# Fitting a helical minibinder to ClpS

This site on the ATP-dependent Clp protease adaptor ClpS from Pelagibacterium poses a mixed chemical problem. A binder has to cover hydrophobic loops, meet the polar backbone of a strand and lie against a largely acidic helix, all at once. The design here has 92 residues. Its structures and binding effects are computed estimates, which experiments would have to confirm.

Target sequence: MSDTSTEKSTKTITKPEKPRLHKVILVNDDFTPREFVVTVLKKVFALTEDEAYARMMTAHTHGVCTIAVYTREVAETKAEDAIEAGQRAGFPLMVTTEPEE

Starting binder: DELLEAIDALEEAVDDPDASVEDIYEAQEDVVEAGKRKNPKLSRMLDVANREARRKLRRVRETGDPASRRRLLRDFDNFVGRMRIISPKLQQ

Backbone model:
Amino acid sequence: MSDTSTEKSTKTITKPEKPRLHKVILVNDDFTPREFVVTVLKKVFALTEDEAYARMMTAHTHGVCTIAVYTREVAETKAEDAIEAGQRAGFPLMVTTEPEE
Amino acid sequence: DELLEAIDALEEAVDDPDASVEDIYEAQEDVVEAGKRKNPKLSRMLDVANREARRKLRRVRETGDPASRRRLLRDFDNFVGRMRIISPKLQQ
């Protein structure tokens, strides 16, 4: 006597997580020298001098400027590298991240 | 000095293994308010820092993600460092 049983396995499909891009934002302060800001933007963010100067001046004029956009982990690492460079030089350079919408 | 006392309290909270991220955030709010009273020109920078901390705290609460918690704690420590550089310059 053969025993018949049928079972269907149902696979639960988990929706893949969307890539989350994050802006890295330069925040103006009155204590970090302009040429130091330009140096950090060139070194950490690989900007040309003209690009770095423009971003520094935008932050000076408007209070903040988006430097670049990356995945969350890269954005956080870049922001941390910039902050550390400022601290080593004795400047309160402020770089933050936020989700891009 | 109200600002220096607030910075000291925040640094102590950041270093305390028993402090919650909520306790640390409250201590940062005290630094923000003391900083604004000391020099109103700092308000935008301090408000941006406070807004970022609130956003990241919400993410930690919603996700429980240990990496998000570590990033928030690092942000608090970096804020202490910035304020330690800024505060002596405000007496000039």
């Amino acid at each position: 006597m053969s025993d018949t049983s049928t079972e269907k396995s149902t696979k639960t499909i988990t929706k893949p997580e969307k890539p989350r891009l994050h802006k890295v934002i330069l925040v103006n302060d009155d204590f970090t020298p302009r040429e130091f800001v330009v140096t950090v933007l060139k070194k950490v963010f690989a900007l040309t001098e003209d690009e770095a100067y423009a971003r520094m001046m935008t932050a000076h004029t408007h209070g903040v400027c988006t430097i670049a956009v990356y995945t969350r982990e890269v954005a956080e690492t870049k922001a941390e590298d910039a902050i550390e460079a400022g601290q080593r030089a004795g400047f309160p350079l402020m770089v933050t991240t936020e989700p891009e919408e | 000095d109200e600002l220096l006392e607030a910075i000291d309290a925040l640094e102590e909270a950041v270093d305390d293994p028993d402090a919650s991220v909520e306790d640390i955030y409250e201590a940062q709010e005290d630094v923000v308010e003391a900083g604004k009273r000391k020099n109103p020109k700092l308000s935008r920078m301090l408000d941006v820092a406070n807004r970022e901390a609130r956003r990241k705290l919400r993410r930690v609460r919603e996700t429980g993600d240990p990496a998000s918690r570590r990033r928030l704690l690092r942000d608090f420590d970096n804020f202490v460092g910035r304020m330690r550089i800024i505060s002596p310059k405000l007496q000039q």

Helix 3 of the binder runs from target G63 across target M94 to the strand around target T97. Helix 4 passes target E76 and E80 and ends over target P92 and F31. Below, residues belong to the binder unless marked as the target's, and each mutant is compared with its parent, the best design so far.

## R74K

R74, on helix 4, lies against target E80 and forms a salt bridge with it. The predicted call on lysine is that it enhances binding. K74 keeps the same contacts, while R71 no longer sits close to target R72. Relief of that repulsion may contribute, but nothing at position 74 itself explains the gain. R74K is carried forward.

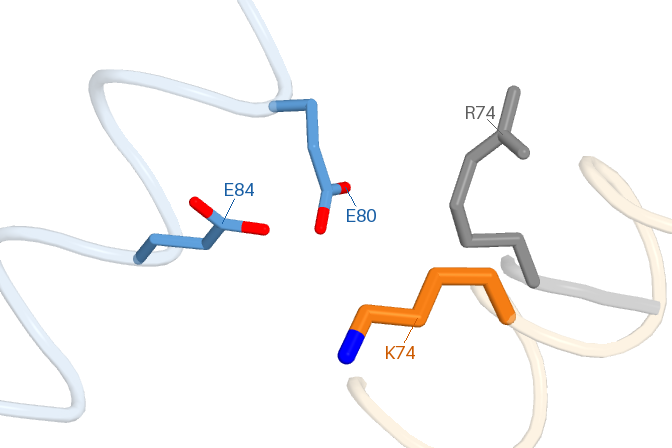
R74K beside target E80 and E84, with the old side chain gray, the new one orange and target residues blue. Dashes in these pictures mark polar contacts in a single prediction; the description keeps to bonds found in a majority of the models.

## R71A

One turn earlier, R71 rests against target E76. Following R71A, modelled affinity decreases relative to the parent. Alanine makes no lasting contact, and E52 loses its hydrogen bond to the backbone of target T97. A long, basic side chain probably helps seat the binder on the acidic helix. R71 stays.

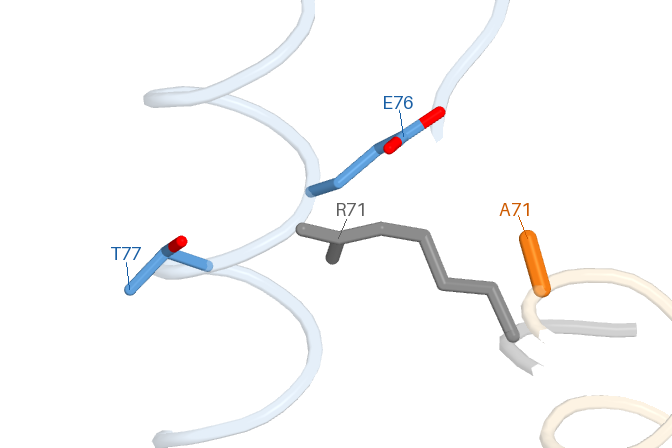
R71A with target E76 and T77.

## R59Y + S87H

R59, on helix 3, presses against the like charge of target R72, whereas S87, on helix 4, has no regular partner on the target. Applied to the parent, the pair is predicted to favor binding. Y59 only grazes target R72, and H87 remains unengaged. S68 gains a hydrogen bond to target R72, although E52 gives up its contacts with target T96 and T97 and approaches the like charge of target E98. Less repulsion between arginines is a plausible reason, but neither replacement is tested alone. Both are carried forward.

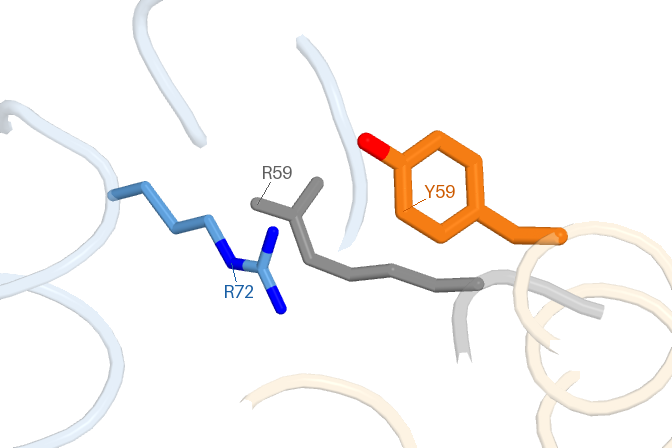
R59Y next to target R72.

## M45Y

M45, on helix 3, sits on the hydrophobic side chains of target V27 and M94. M45Y leaves the design a stronger predicted binder. The tyrosine lies against target D29 and M94 and hydrogen-bonds to the backbone of target P92. A49 now meets target M94, and E52 leaves target E98 to recover its contacts with target T96 and T97. Tyrosine probably suits this spot because its ring covers nonpolar surface while its hydroxyl reaches a backbone carbonyl. Y45 joins the parent.

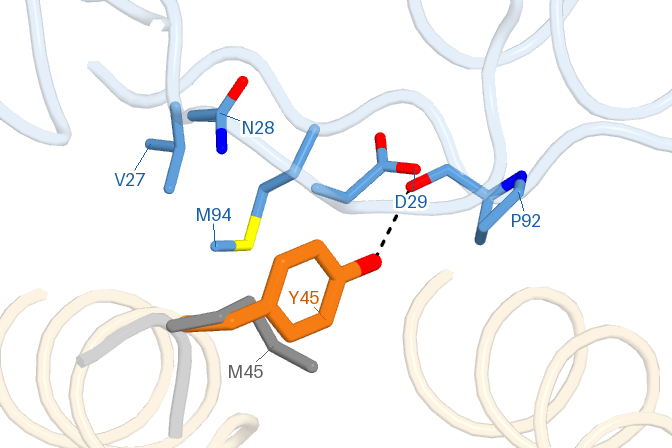
M45Y among target V27, N28, D29, P92 and M94.

## Y45M + R82K

Y45 touches target D29, P92 and M94, and R82 reaches from helix 4 onto the same proline and methionine. With both replacements in place, computed binding falls sharply. M45 returns to target V27 and M94 without the hydrogen bond, K82 keeps the arginine's partners, and E52 lets go of target T96 and T97. Undoing the tyrosine likely accounts for some of the loss, but the share due to R82K is unknown. Neither is kept.

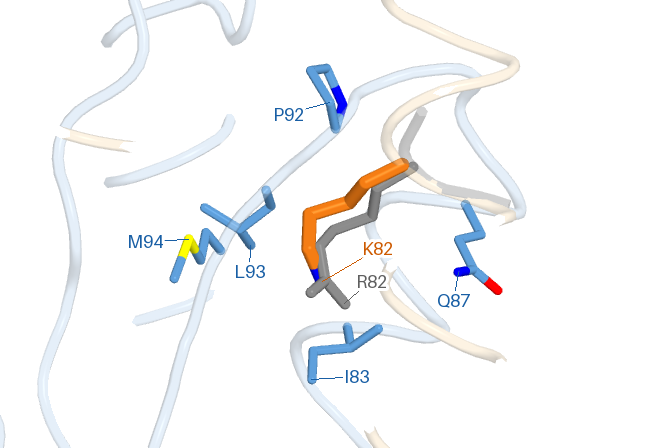
R82K with target I83, Q87, P92, L93 and M94.

## R44L

R44, on helix 3, leans on a loop at target G63. For leucine, the prediction is no real effect on binding. L44 covers the same glycine, suggesting that this contact needs no positive charge. The parent keeps R44.

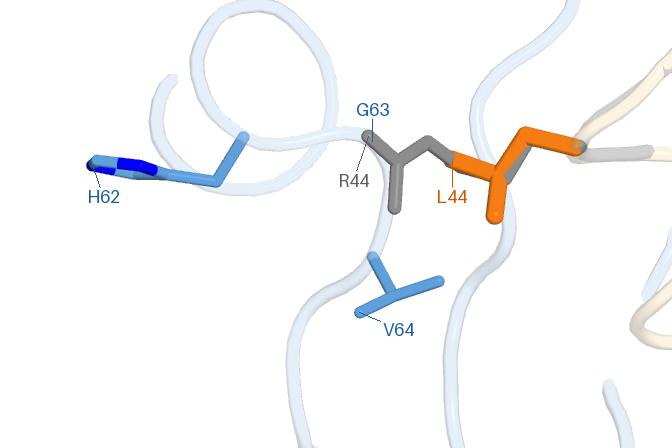
R44L beside target H62, G63 and V64.

## Y45P

Here proline replaces the tyrosine that spans target D29, P92 and M94. Predicted affinity drops far below the parent's. P45 only brushes target V27, N28 and M94. Farther along, E52 loses its hydrogen bonds to target T97, and R55 leaves target P99. Proline lacks both tyrosine's reach and a backbone amide hydrogen, so it probably uncovers the patch and disturbs helix 3 as well. Y45 stays.

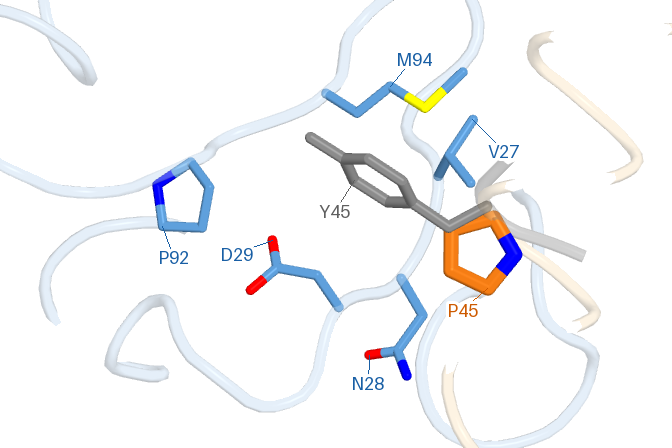
Y45P among target V27, N28, D29, P92 and M94.

## R55N

R55, on helix 3, hydrogen-bonds to the backbone of target T97 and lies along target E98 and P99. Applied to the parent, R55N is computed to be binding-neutral. Asparagine makes no persistent contact, and E52 keeps only its backbone-directed bond to target T97. However, K56 now hydrogen-bonds to target T97 and Y59 to target R72, so neighbors may be compensating. The replacement is not adopted.

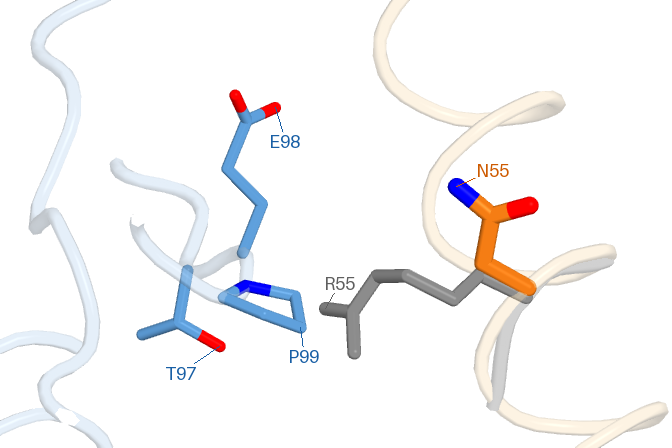
R55N with target T97, E98 and P99.

## R55K

The same arginine, stretched along target T97 to P99, now becomes lysine. This leaves a weaker binder in the prediction. K55 forms a salt bridge with target E98, but neither it nor E52 hydrogen-bonds to target T97 any longer. Unlike in the asparagine mutant, no neighbor steps in, which may explain why keeping the charge is not enough. R55 stays.

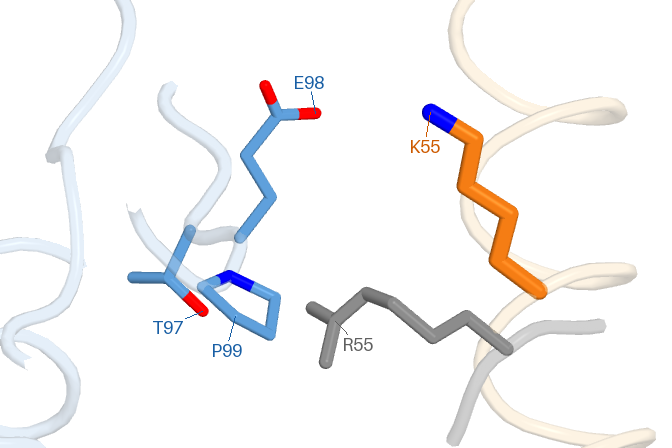
R55K with target T97, E98 and P99.

## R44Y + E52D

On helix 3, R44 touches target G63, while E52 rests on target T96 and hydrogen-bonds to target T97. With this pair in place, modelled binding stays level. Y44 covers target G63 and V64, and L42 picks up target F31. The shorter D52 still meets target T96 but loses the hydrogen bonds. Added packing may offset that loss, or both changes may matter little. The parent is unchanged.

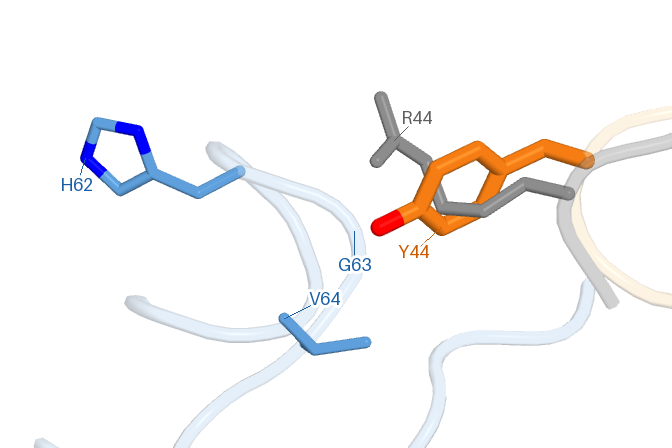
R44Y beside target H62, G63 and V64.

## G81Q

G81, on helix 4, makes only glancing contact with target Q87. The predicted verdict on glutamine is that it does essentially nothing to binding. Q81 is just as loosely engaged, and target Q87 gains a hydrogen bond from N78 while losing contact with I85. There seems to be room for a side chain but little for it to grip. G81 is retained.

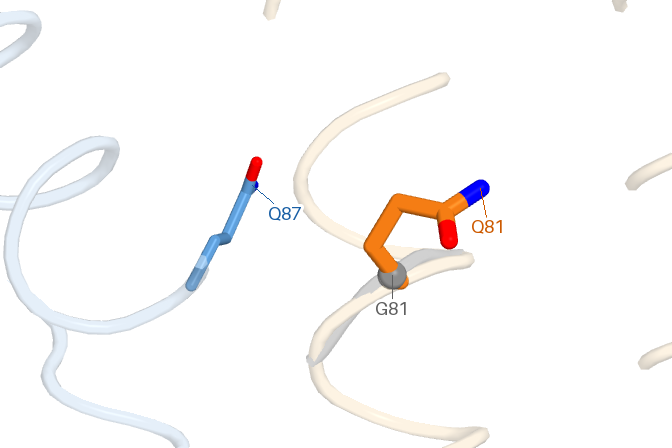
G81Q near target Q87.

## L90I

L90, at the end of helix 4, skims target F31. Following L90I, the parent's expected affinity is maintained. Isoleucine settles more fully against the ring, and Y59 gains a hydrogen bond to target R72. These peripheral contacts apparently add little, and L90 stays.

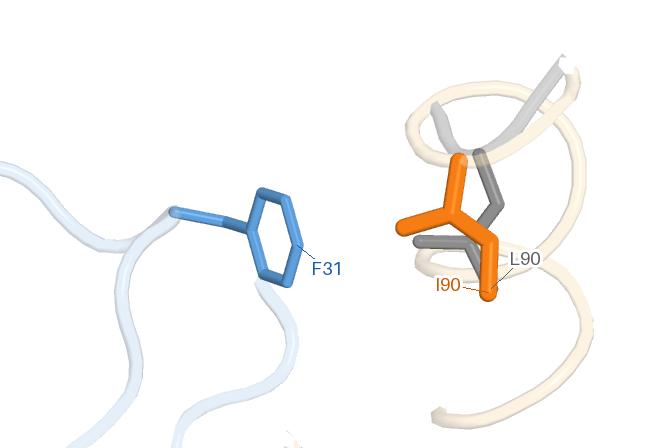
L90I next to target F31.

## N78H

N78, in the middle of helix 4, hydrogen-bonds to target E80, rests on target I83 and bonds through its backbone to target Q87. Introduced into the parent, histidine is neutral for predicted binding. It keeps the latter contacts, lies against target E80 and E84, and moves the side-chain hydrogen bond to target E84, which also gains a salt bridge from K74. This looks like an even trade among neighboring carboxylates, and it is not carried forward.

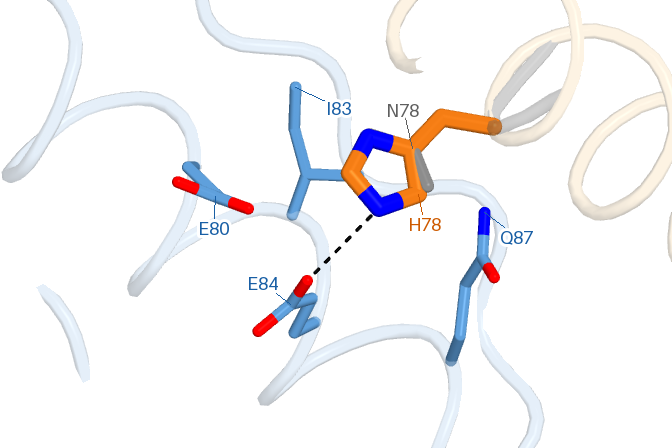
N78H with target E80, I83, E84 and Q87.

## I86P

I86, late in helix 4, nestles against target F31 and P92. I86P leaves the design a far weaker predicted binder. The modelled complex has no reliable arrangement, so new contacts cannot be assigned. Proline probably disrupts the helix while also removing a branched hydrophobic side chain, and this mutant cannot separate those effects. I86 stays.

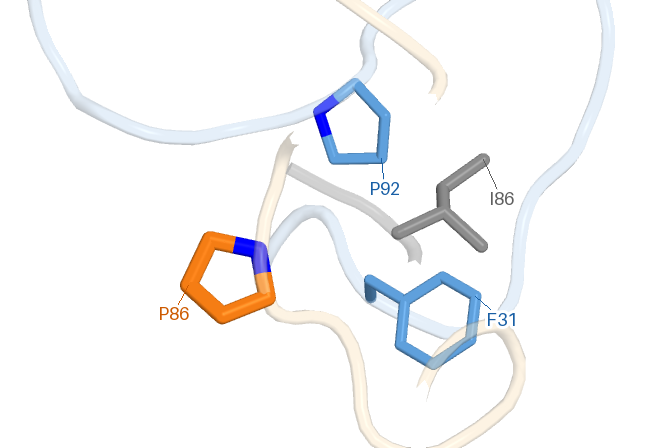
I86P, laid onto the parent's pose, with target F31 and P92.

## K74R

K74, paired with target E80, is changed back to arginine. With R74 restored, computed binding stays level. The salt bridge persists, and L90 moves onto target F31. Lysine's earlier advantage therefore seems to depend on the surrounding sequence, since either base serves here. The parent keeps K74.

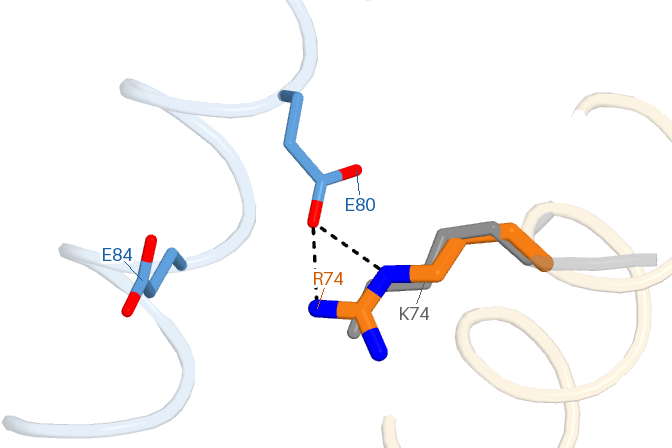
K74R beside target E80 and E84.

## R55Y + S68N

R55 lies along target T97 to P99, while S68, early in helix 4, scarcely reaches target R72. After both replacements, predicted affinity remains about that of the parent. Y55 covers the same stretch of strand and hydrogen-bonds to target T97, and N68 bonds to target R72. V48 gains packing with target T96, K56 a salt bridge with target E76 and Y59 a hydrogen bond with target H22, while R44 leaves target G63. The contacts do not explain why this brings no gain. Neither replacement is kept.

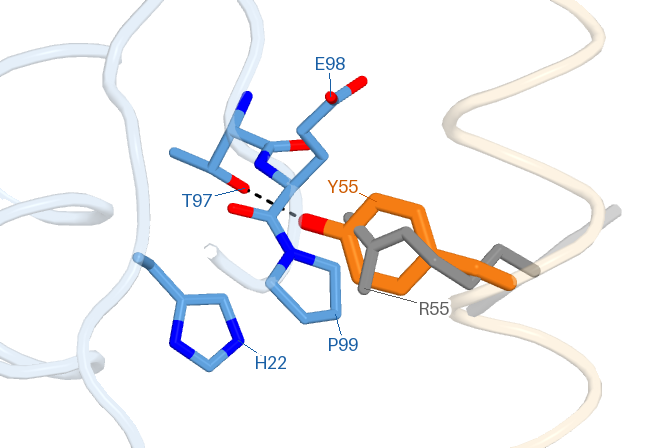
R55Y with target H22, T97, E98 and P99.

## M45Y + R59Y + R74K + S87H

The best design overall carries these four replacements. It is predicted to bind far better than the starting design, and its interface is modelled with confidence.

Final binder: DELLEAIDALEEAVDDPDASVEDIYEAQEDVVEAGKRKNPKLSRYLDVANREARRKLRYVRETGDPASRRRLLKDFDNFVGRMRIIHPKLQQ

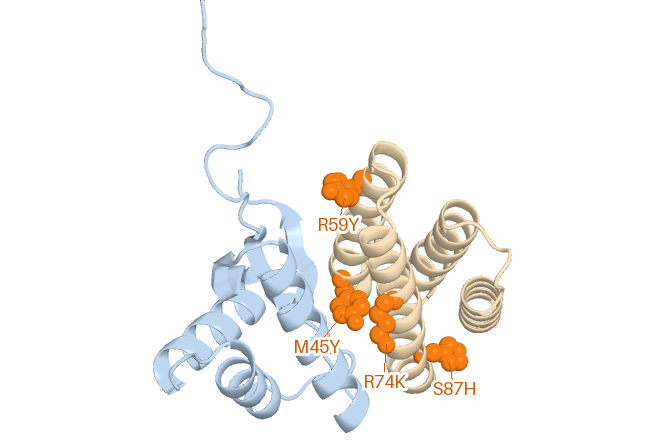
The final complex, with the target pale blue, the binder pale orange and side chains that differ from the start as orange spheres.

## What this target wants from a binder

The predictions favor good coverage of target F31, P92 and M94. The clearest preference is for tyrosine at position 45, which combines packing with a hydrogen bond to the target backbone. V48, A49, R82, I85, I86 and K89 supply nonpolar surface over the same region, although most are not tested individually.

Along the acidic helix, the predictions favor long basic side chains: arginine at 71, which ends up paired with target E80, and lysine or arginine at 74. Asparagine or histidine can supply the hydrogen bonding at 78. Opposite target R72, an uncharged residue at 59 looks preferable, though that evidence comes from a double replacement.

At the strand, E52 and R55 hydrogen-bond to target T97. Position 55 also tolerates asparagine, or tyrosine alongside S68N, and in each case some bonding to that threonine survives.

The changes to avoid, by these predictions, are proline at 45 or 86, alanine at 71, lysine at 55 and Y45M + R82K. The replacements tried at 44, 81 and 90 make little difference, and added contacts alone do not guarantee stronger predicted binding.